# Fitting a minibinder to a Paenibacillus ferredoxin-like domain

How do you grip a surface that is oily in one place and charged right beside it? This site, on a DAHP synthase ferredoxin-like domain-containing protein from Paenibacillus, presents strands rich in methionine and isoleucine, flanked by polar loops. A binder has to cover the former without stranding the latter's charges.

Target sequence: MMIVASNQKEELQAIVNILESEGLKVYTQRETHRTIIGMAGSIKPRLADLLSQMKGVENVIANSFAN

Starting minibinder, 94 residues: SKKKYVFVPDFDNDVIEIYRVKESEIENVKDGEPIAVVRIDPDSREKTLERADDLLKKLGMPNAELLYDVLKFIVRFYFLGGGNGFEKFFAELQ

At the outset, the binder's second helix lies across the target's M2, Q29, I36 and I61, with charged side chains meeting the target's E31 and R34. Its first and fourth strands touch the target's tail around F65.

Every structure and outcome here is a computational prediction, judged at the interface rather than measured. Each mutant is compared with the parent sequence, meaning the best design so far. Replacements are always in the binder.

## P9K + V70I

What happens when strand 1 trades proline for lysine and helix 2 gains a methyl group?

Result: The mutant ranks better and becomes the parent sequence. I70 covers the target's M2 and I61, as valine did, perhaps more fully. K9 gives up proline's contact with F65. The binder also shifts: its F7 leaves the target's I61, while its E87 and K88 form hydrogen bonds to the target's N63 and S64. Neither replacement can take sole credit.

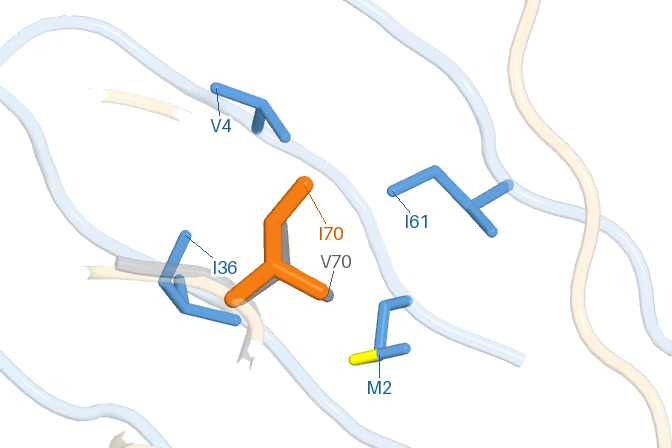
V70I near the target's M2 and I61, with the old side chain gray, the new one orange and target residues blue. The close-ups each come from a single predicted structure, whose polar contacts are dashed; the description keeps to bonds found in a majority of the models.

## K72L + L93R

How does the binder take losing a positive charge on helix 2 and gaining one near its end?

Result: It ranks far worse, with no reliable placement on the target. K72 formed a salt bridge with the target's E31, which leucine cannot do. L93 only grazed the target's N59, so the lost bridge is the likelier cause.

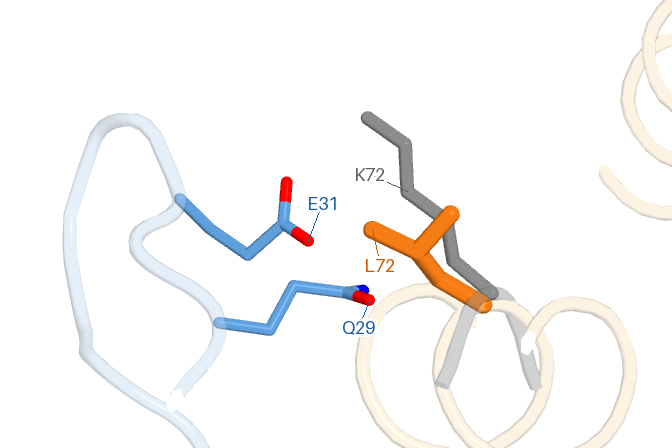
K72L overlaid on the parent's pose, beside the target's Q29 and E31.

## D69E + F90G

What comes of lengthening a helix acid and removing a ring from strand 4?

Result: The pair ranks far worse, and the binding arrangement becomes uncertain. D69 paired with the target's R34 while sitting near the like-charged E31, a balance that extra length could upset. Glycine also removes F90's packing against the target's A62 and S64.

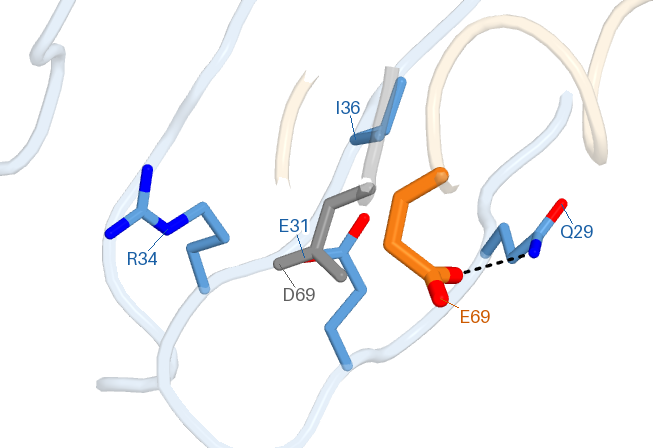
D69E among the target's Q29, E31, R34 and I36.

## D69Y + R76S

Can helix 2 exchange two charges for hydroxyl groups?

Result: This mutant ranks far worse and finds no dependable position. Tyrosine cannot reproduce D69's salt bridge to the target's R34, and serine is probably too short for R76's hydrogen bond to the target's Q29.

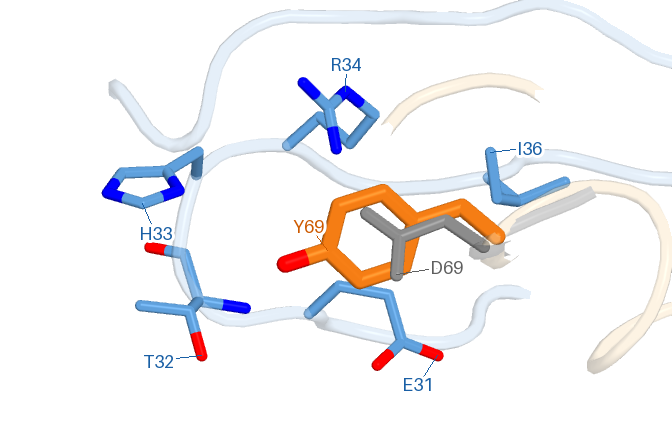
D69Y overlaid on the parent's pose, near the target's E31, R34 and I36.

## E65V + D69Q + L93F

What if two helix acids turn neutral and the end loop gains a ring?

Result: The design ranks far worse, with no trustworthy docking. E65 and D69 both paired with the target's R34, and E65 also hydrogen-bonded to H33. Losing those charges plausibly matters more than changing the peripheral L93.

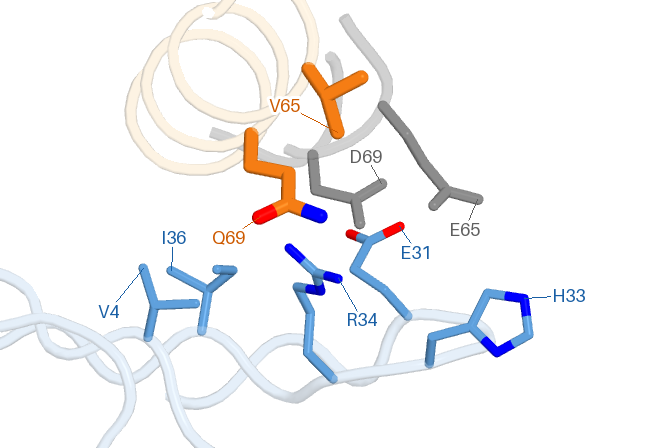
D69Q and E65V near the target's E31, H33 and R34.

## G82V + E92K

How do a new branched side chain and a charge reversal play out in the loops?

Result: Together they rank far better, and both are carried forward. V82 rests against the target's Y27, where glycine had no lasting contact. K92 merely brushes N59, as glutamate did. Along the helix, F77 gains the target's M39, and D69 gains I36 and a backbone hydrogen bond to Q29, while R76 releases Q29. Added nonpolar cover is a plausible explanation, though the charge reversal may contribute.

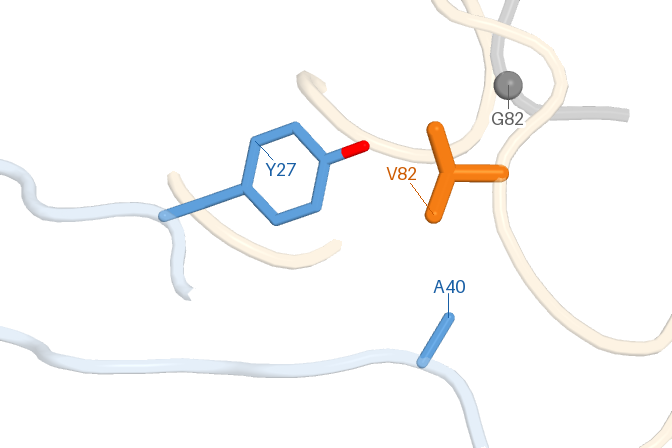
G82V beside the target's Y27 and A40.

## L80K + F90Y

What follows from a lysine late in helix 2 and a hydroxyl on strand 4's ring?

Result: The mutant ranks far worse. K80 loses leucine's contact with the target's Y27, and Y90 lacks F90's packing and backbone hydrogen bond with A62. The binder shifts, breaking E65's bridge to the target's R34. Putting a charge into nonpolar packing may be the trigger, but this pair cannot establish that.

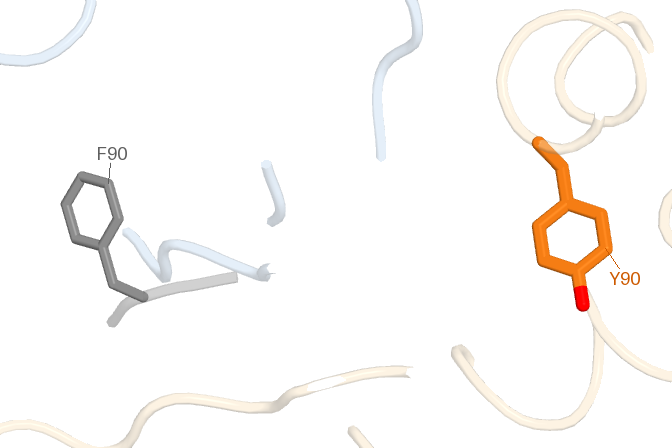
F90Y, with the parent binder overlaid on the mutant's pose.

## E65K + L66F

How do a reversed charge and a larger neighbor fare on helix 2?

Result: They rank worse. K65 switches salt-bridge partners from the target's R34 to E31. F66 keeps leucine's contact with V4 but loses R34, and the binder's D69 stops packing against R34 and I36. The new bridge apparently does not compensate.

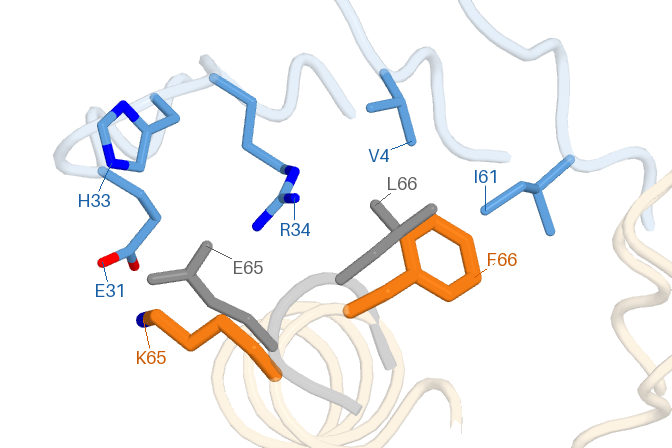
L66F and E65K near the target's V4, E31 and R34.

## F77M + L93I

What if a helix ring becomes a flexible chain and a loop leucine becomes its isomer?

Result: This combination ranks worse. F77 lay against the target's Y27 and M39, and methionine holds neither steadily. I93 loses only a glancing touch with N59, which points toward the missing ring as the main cost.

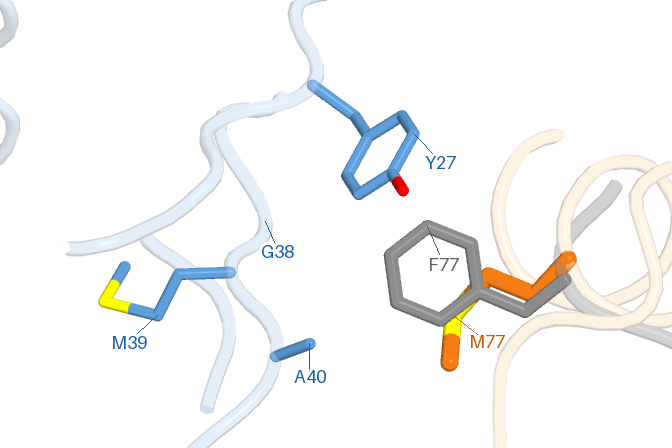
F77M near the target's Y27 and M39.

## K72L + F77W + F89T

Does it help to make helix 2 oilier and bulkier while trimming strand 4?

Result: The mutant ranks far worse, and its placement is unresolved. Leucine again removes K72's bridge to the target's E31. Tryptophan may crowd Y27 and M39, and threonine offers much less surface than F89 spread over the target's M1, M2 and N63. Any of these could be responsible.

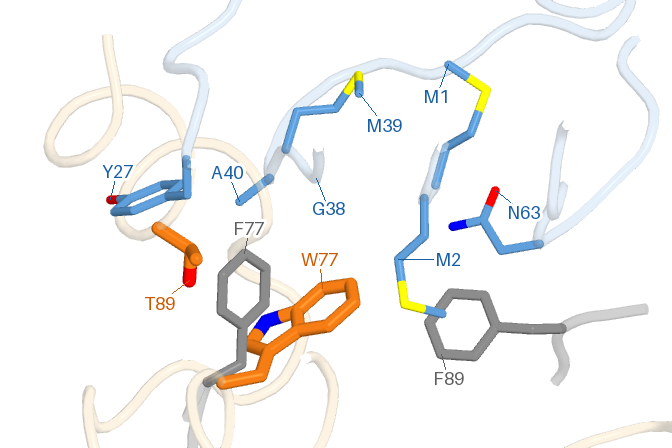
F77W and F89T overlaid on the parent's pose, near the target's M2, Y27, M39 and N63.

## E65L + F73Y

What happens when one helix position becomes less polar and another more so?

Result: The pair ranks far worse, leaving no convincing complex. Leucine forfeits E65's bridge to the target's R34. F73 nestled among the target's M2, Y27, Q29, I36 and G38, where an added hydroxyl may lack room or a partner.

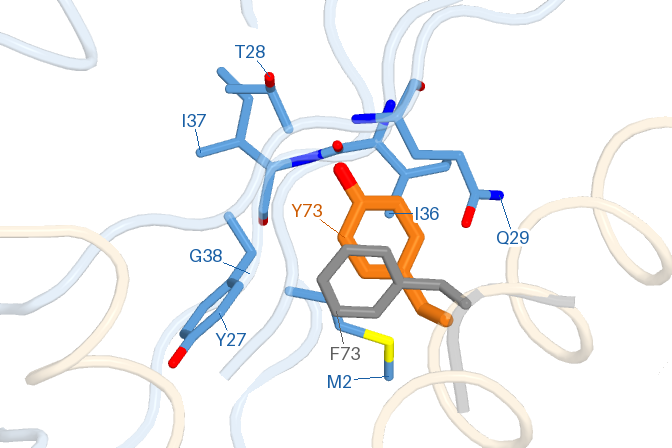
F73Y overlaid on the parent's pose, among the target's M2, Y27, Q29, I36 and G38.

## I70E + R76V + K92A

How does the binder respond to gaining an acid and shedding two bases?

Result: It ranks far worse and cannot be docked with confidence. Glutamate puts a charge where I70 met the target's oily M2 and I61, which is probably costly. Valine also removes R76's hydrogen bond to the target's T28 backbone. K92 had little contact to lose.

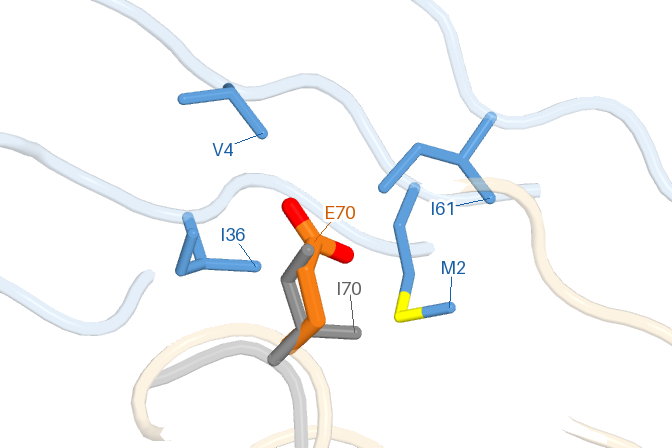
I70E overlaid on the parent's pose, near the target's M2 and I61.

## K57A + G83I

What about a smaller residue in helix 1 and a larger one in a loop?

Result: This design ranks far worse. Position 57 stays clear of the target, and I83 loses glycine's faint touch with A40. Elsewhere, L66 leaves the target's V4 and I70 leaves I61. The local contacts explain little; perhaps the loop needs glycine's flexibility.

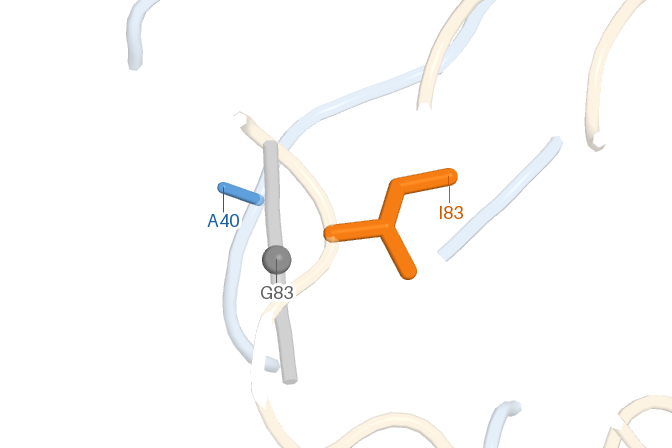
G83I beside the target's A40.

## D69R + K88V

Can helix 2 take a charge reversal while strand 4 loses a lysine?

Result: The mutant ranks far worse, without a credible bound position. Arginine might pair with the target's E31, but it replaces D69's attraction to R34 with likely repulsion. K88 only skimmed the target's A62 and N63. Every change tried at 69 accompanies a large drop, though always alongside other replacements.

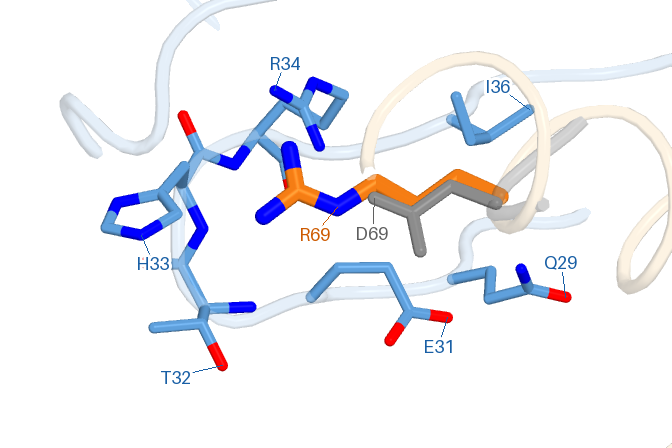
D69R overlaid on the parent's pose, near the target's E31 and R34.

## K3N + K88L + F90Y

What happens when two strand lysines turn neutral and position 90 takes tyrosine?

Result: The trio ranks better and forms the new parent sequence. L88 makes a backbone hydrogen bond with the target's S64, where lysine barely engaged. Y90 keeps the backbone bond to A62 and now leans on N63 and S64, while the binder's N84 and E87 reach the target's F65. N3, like K3, has no steady contact.

Closer pairing with the target's tail may explain the gain. Tyrosine is evidently acceptable here, which casts suspicion on L80K in the earlier pair.

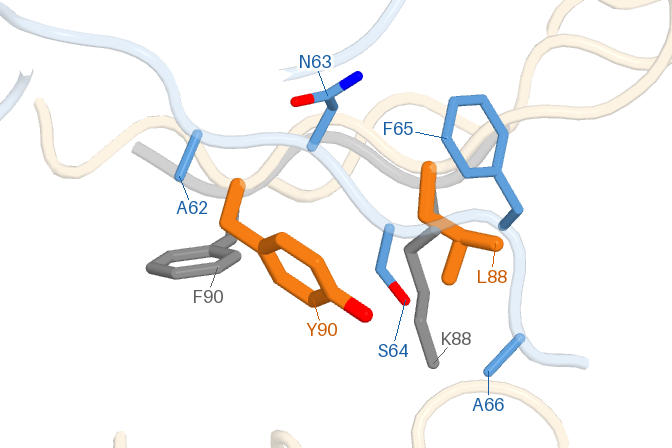
F90Y and K88L along the target's A62, N63, S64 and F65.

## N13E + E65D + F77M

How does an added loop acid combine with a shorter acid and a methionine on helix 2?

Result: The combination ranks far worse. D65 keeps the bridge to the target's R34 but loses the hydrogen bond to H33. M77 touches Y27 but not M39, and position 13 remains off the interface. As in the earlier F77M mutant, D69's backbone bond to the target's Q29 disappears, suggesting the ring helps seat the helix.

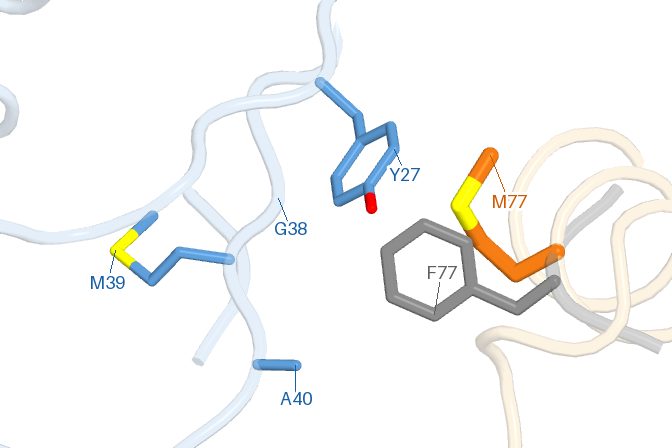
F77M beside the target's Y27, G38 and M39.

## K72E + N84K + Y90E

What do new charges in the helix, a loop and strand 4 bring?

Result: This mutant ranks far worse, with its position left in doubt. E72 would repel the target's E31, which lysine attracted. The other replacements alter residues that lay against the target's tail, N84 at F65 and Y90 at N63 and S64, so the blame may be shared.

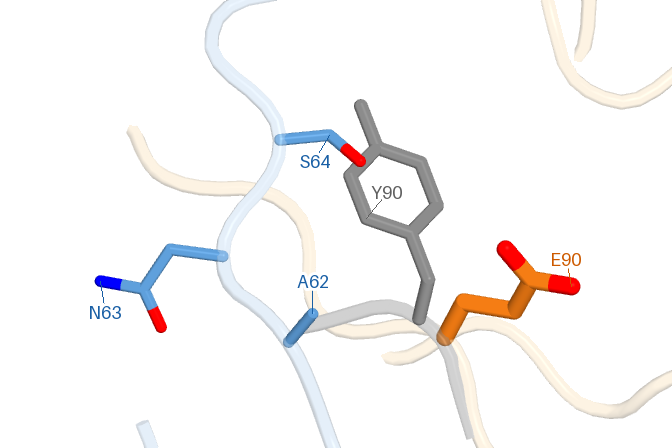
Y90E near the target's A62, N63 and S64.

## F86K + E87Q

What if strand 4 trades a ring for lysine and an acid for its amide?

Result: The design ranks far worse. Position 86 exchanges contact with the target's N67 for packing and a backbone hydrogen bond with A66. Q87 keeps F65 but loses glutamate's hydrogen bond to N63, and the binder's Y90 stops packing against N63 and S64. The tail appears less securely held.

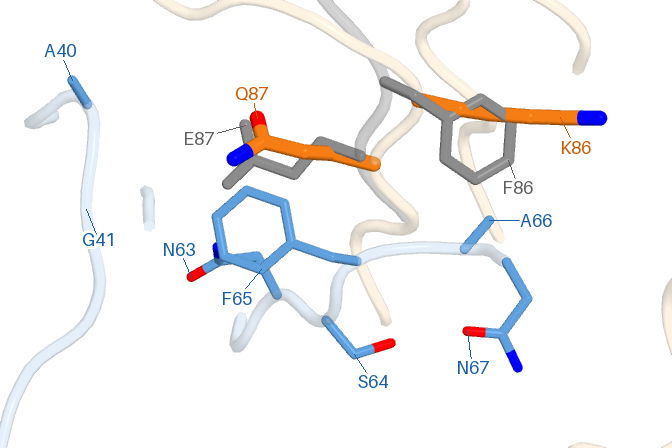
E87Q and F86K near the target's N63, F65, A66 and N67.

## F86K + A91L

How does the same lysine fare with a larger residue farther along strand 4?

Result: It ranks about the same, so the parent sequence stays. K86 again bonds to the target's A66 backbone, and L91 adds N59 to alanine's contact with I61. However, V82 loses the target's Y27 and N84 loses F65. Gains and losses may cancel. The contrast with the previous mutant implicates E87Q, unless A91L is masking a cost of F86K.

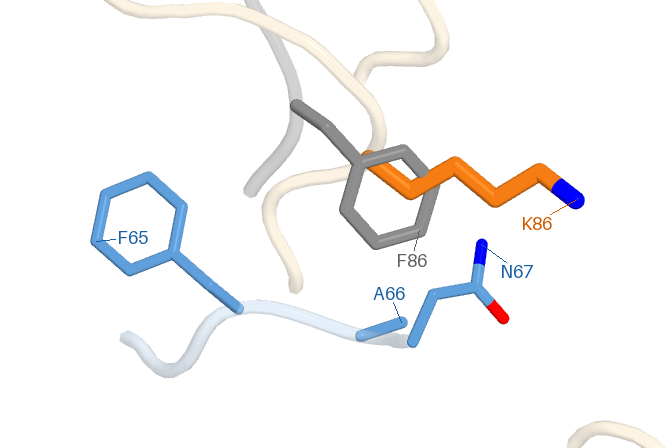
F86K beside the target's F65, A66 and N67.

## The best design and what the target wants

The best design carries K3N + P9K + V70I + G82V + K88L + F90Y + E92K. It ranks far better than the start, with a confidently predicted interface.

Final sequence: SKNKYVFVKDFDNDVIEIYRVKESEIENVKDGEPIAVVRIDPDSREKTLERADDLLKKLGMPNAELLYDILKFIVRFYFLGVGNGFELFYAKLQ

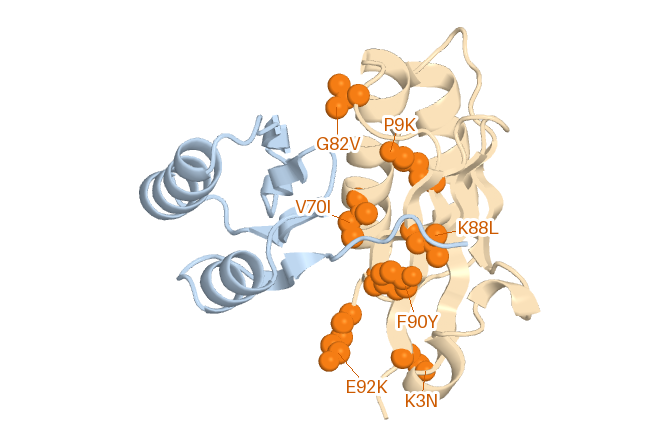
The final complex, with the target pale blue, the binder pale orange and side chains that differ from the start as orange spheres.

Since replacements came in groups, the preferences at individual positions are inferences. The predictions favor a nonpolar face on helix 2: the binder's L66 against the target's V4, I70 and I74 against M2, and phenylalanines at 73 and 77 across the strands. The binder's L80 and V82 extend that cover over the target's Y27.

Beside this face, they favor matched charges: the binder's E65 and D69 for the target's R34, and K72 for its E31. The binder's R76 adds a hydrogen bond to the target's T28 backbone.

Along the target's tail, they favor strand pairing, with the binder's L88 and Y90 bonding backbone to backbone with S64 and A62. The binder's E87 supplies a hydrogen bond to the target's N63, and F89 a ring over M2 and I61.

The changes to avoid are charges at binder positions 70 and 80, neutralized or reversed salt bridges, resized acids at 65 and 69, altered rings at 73 and 77, and bulk at G83.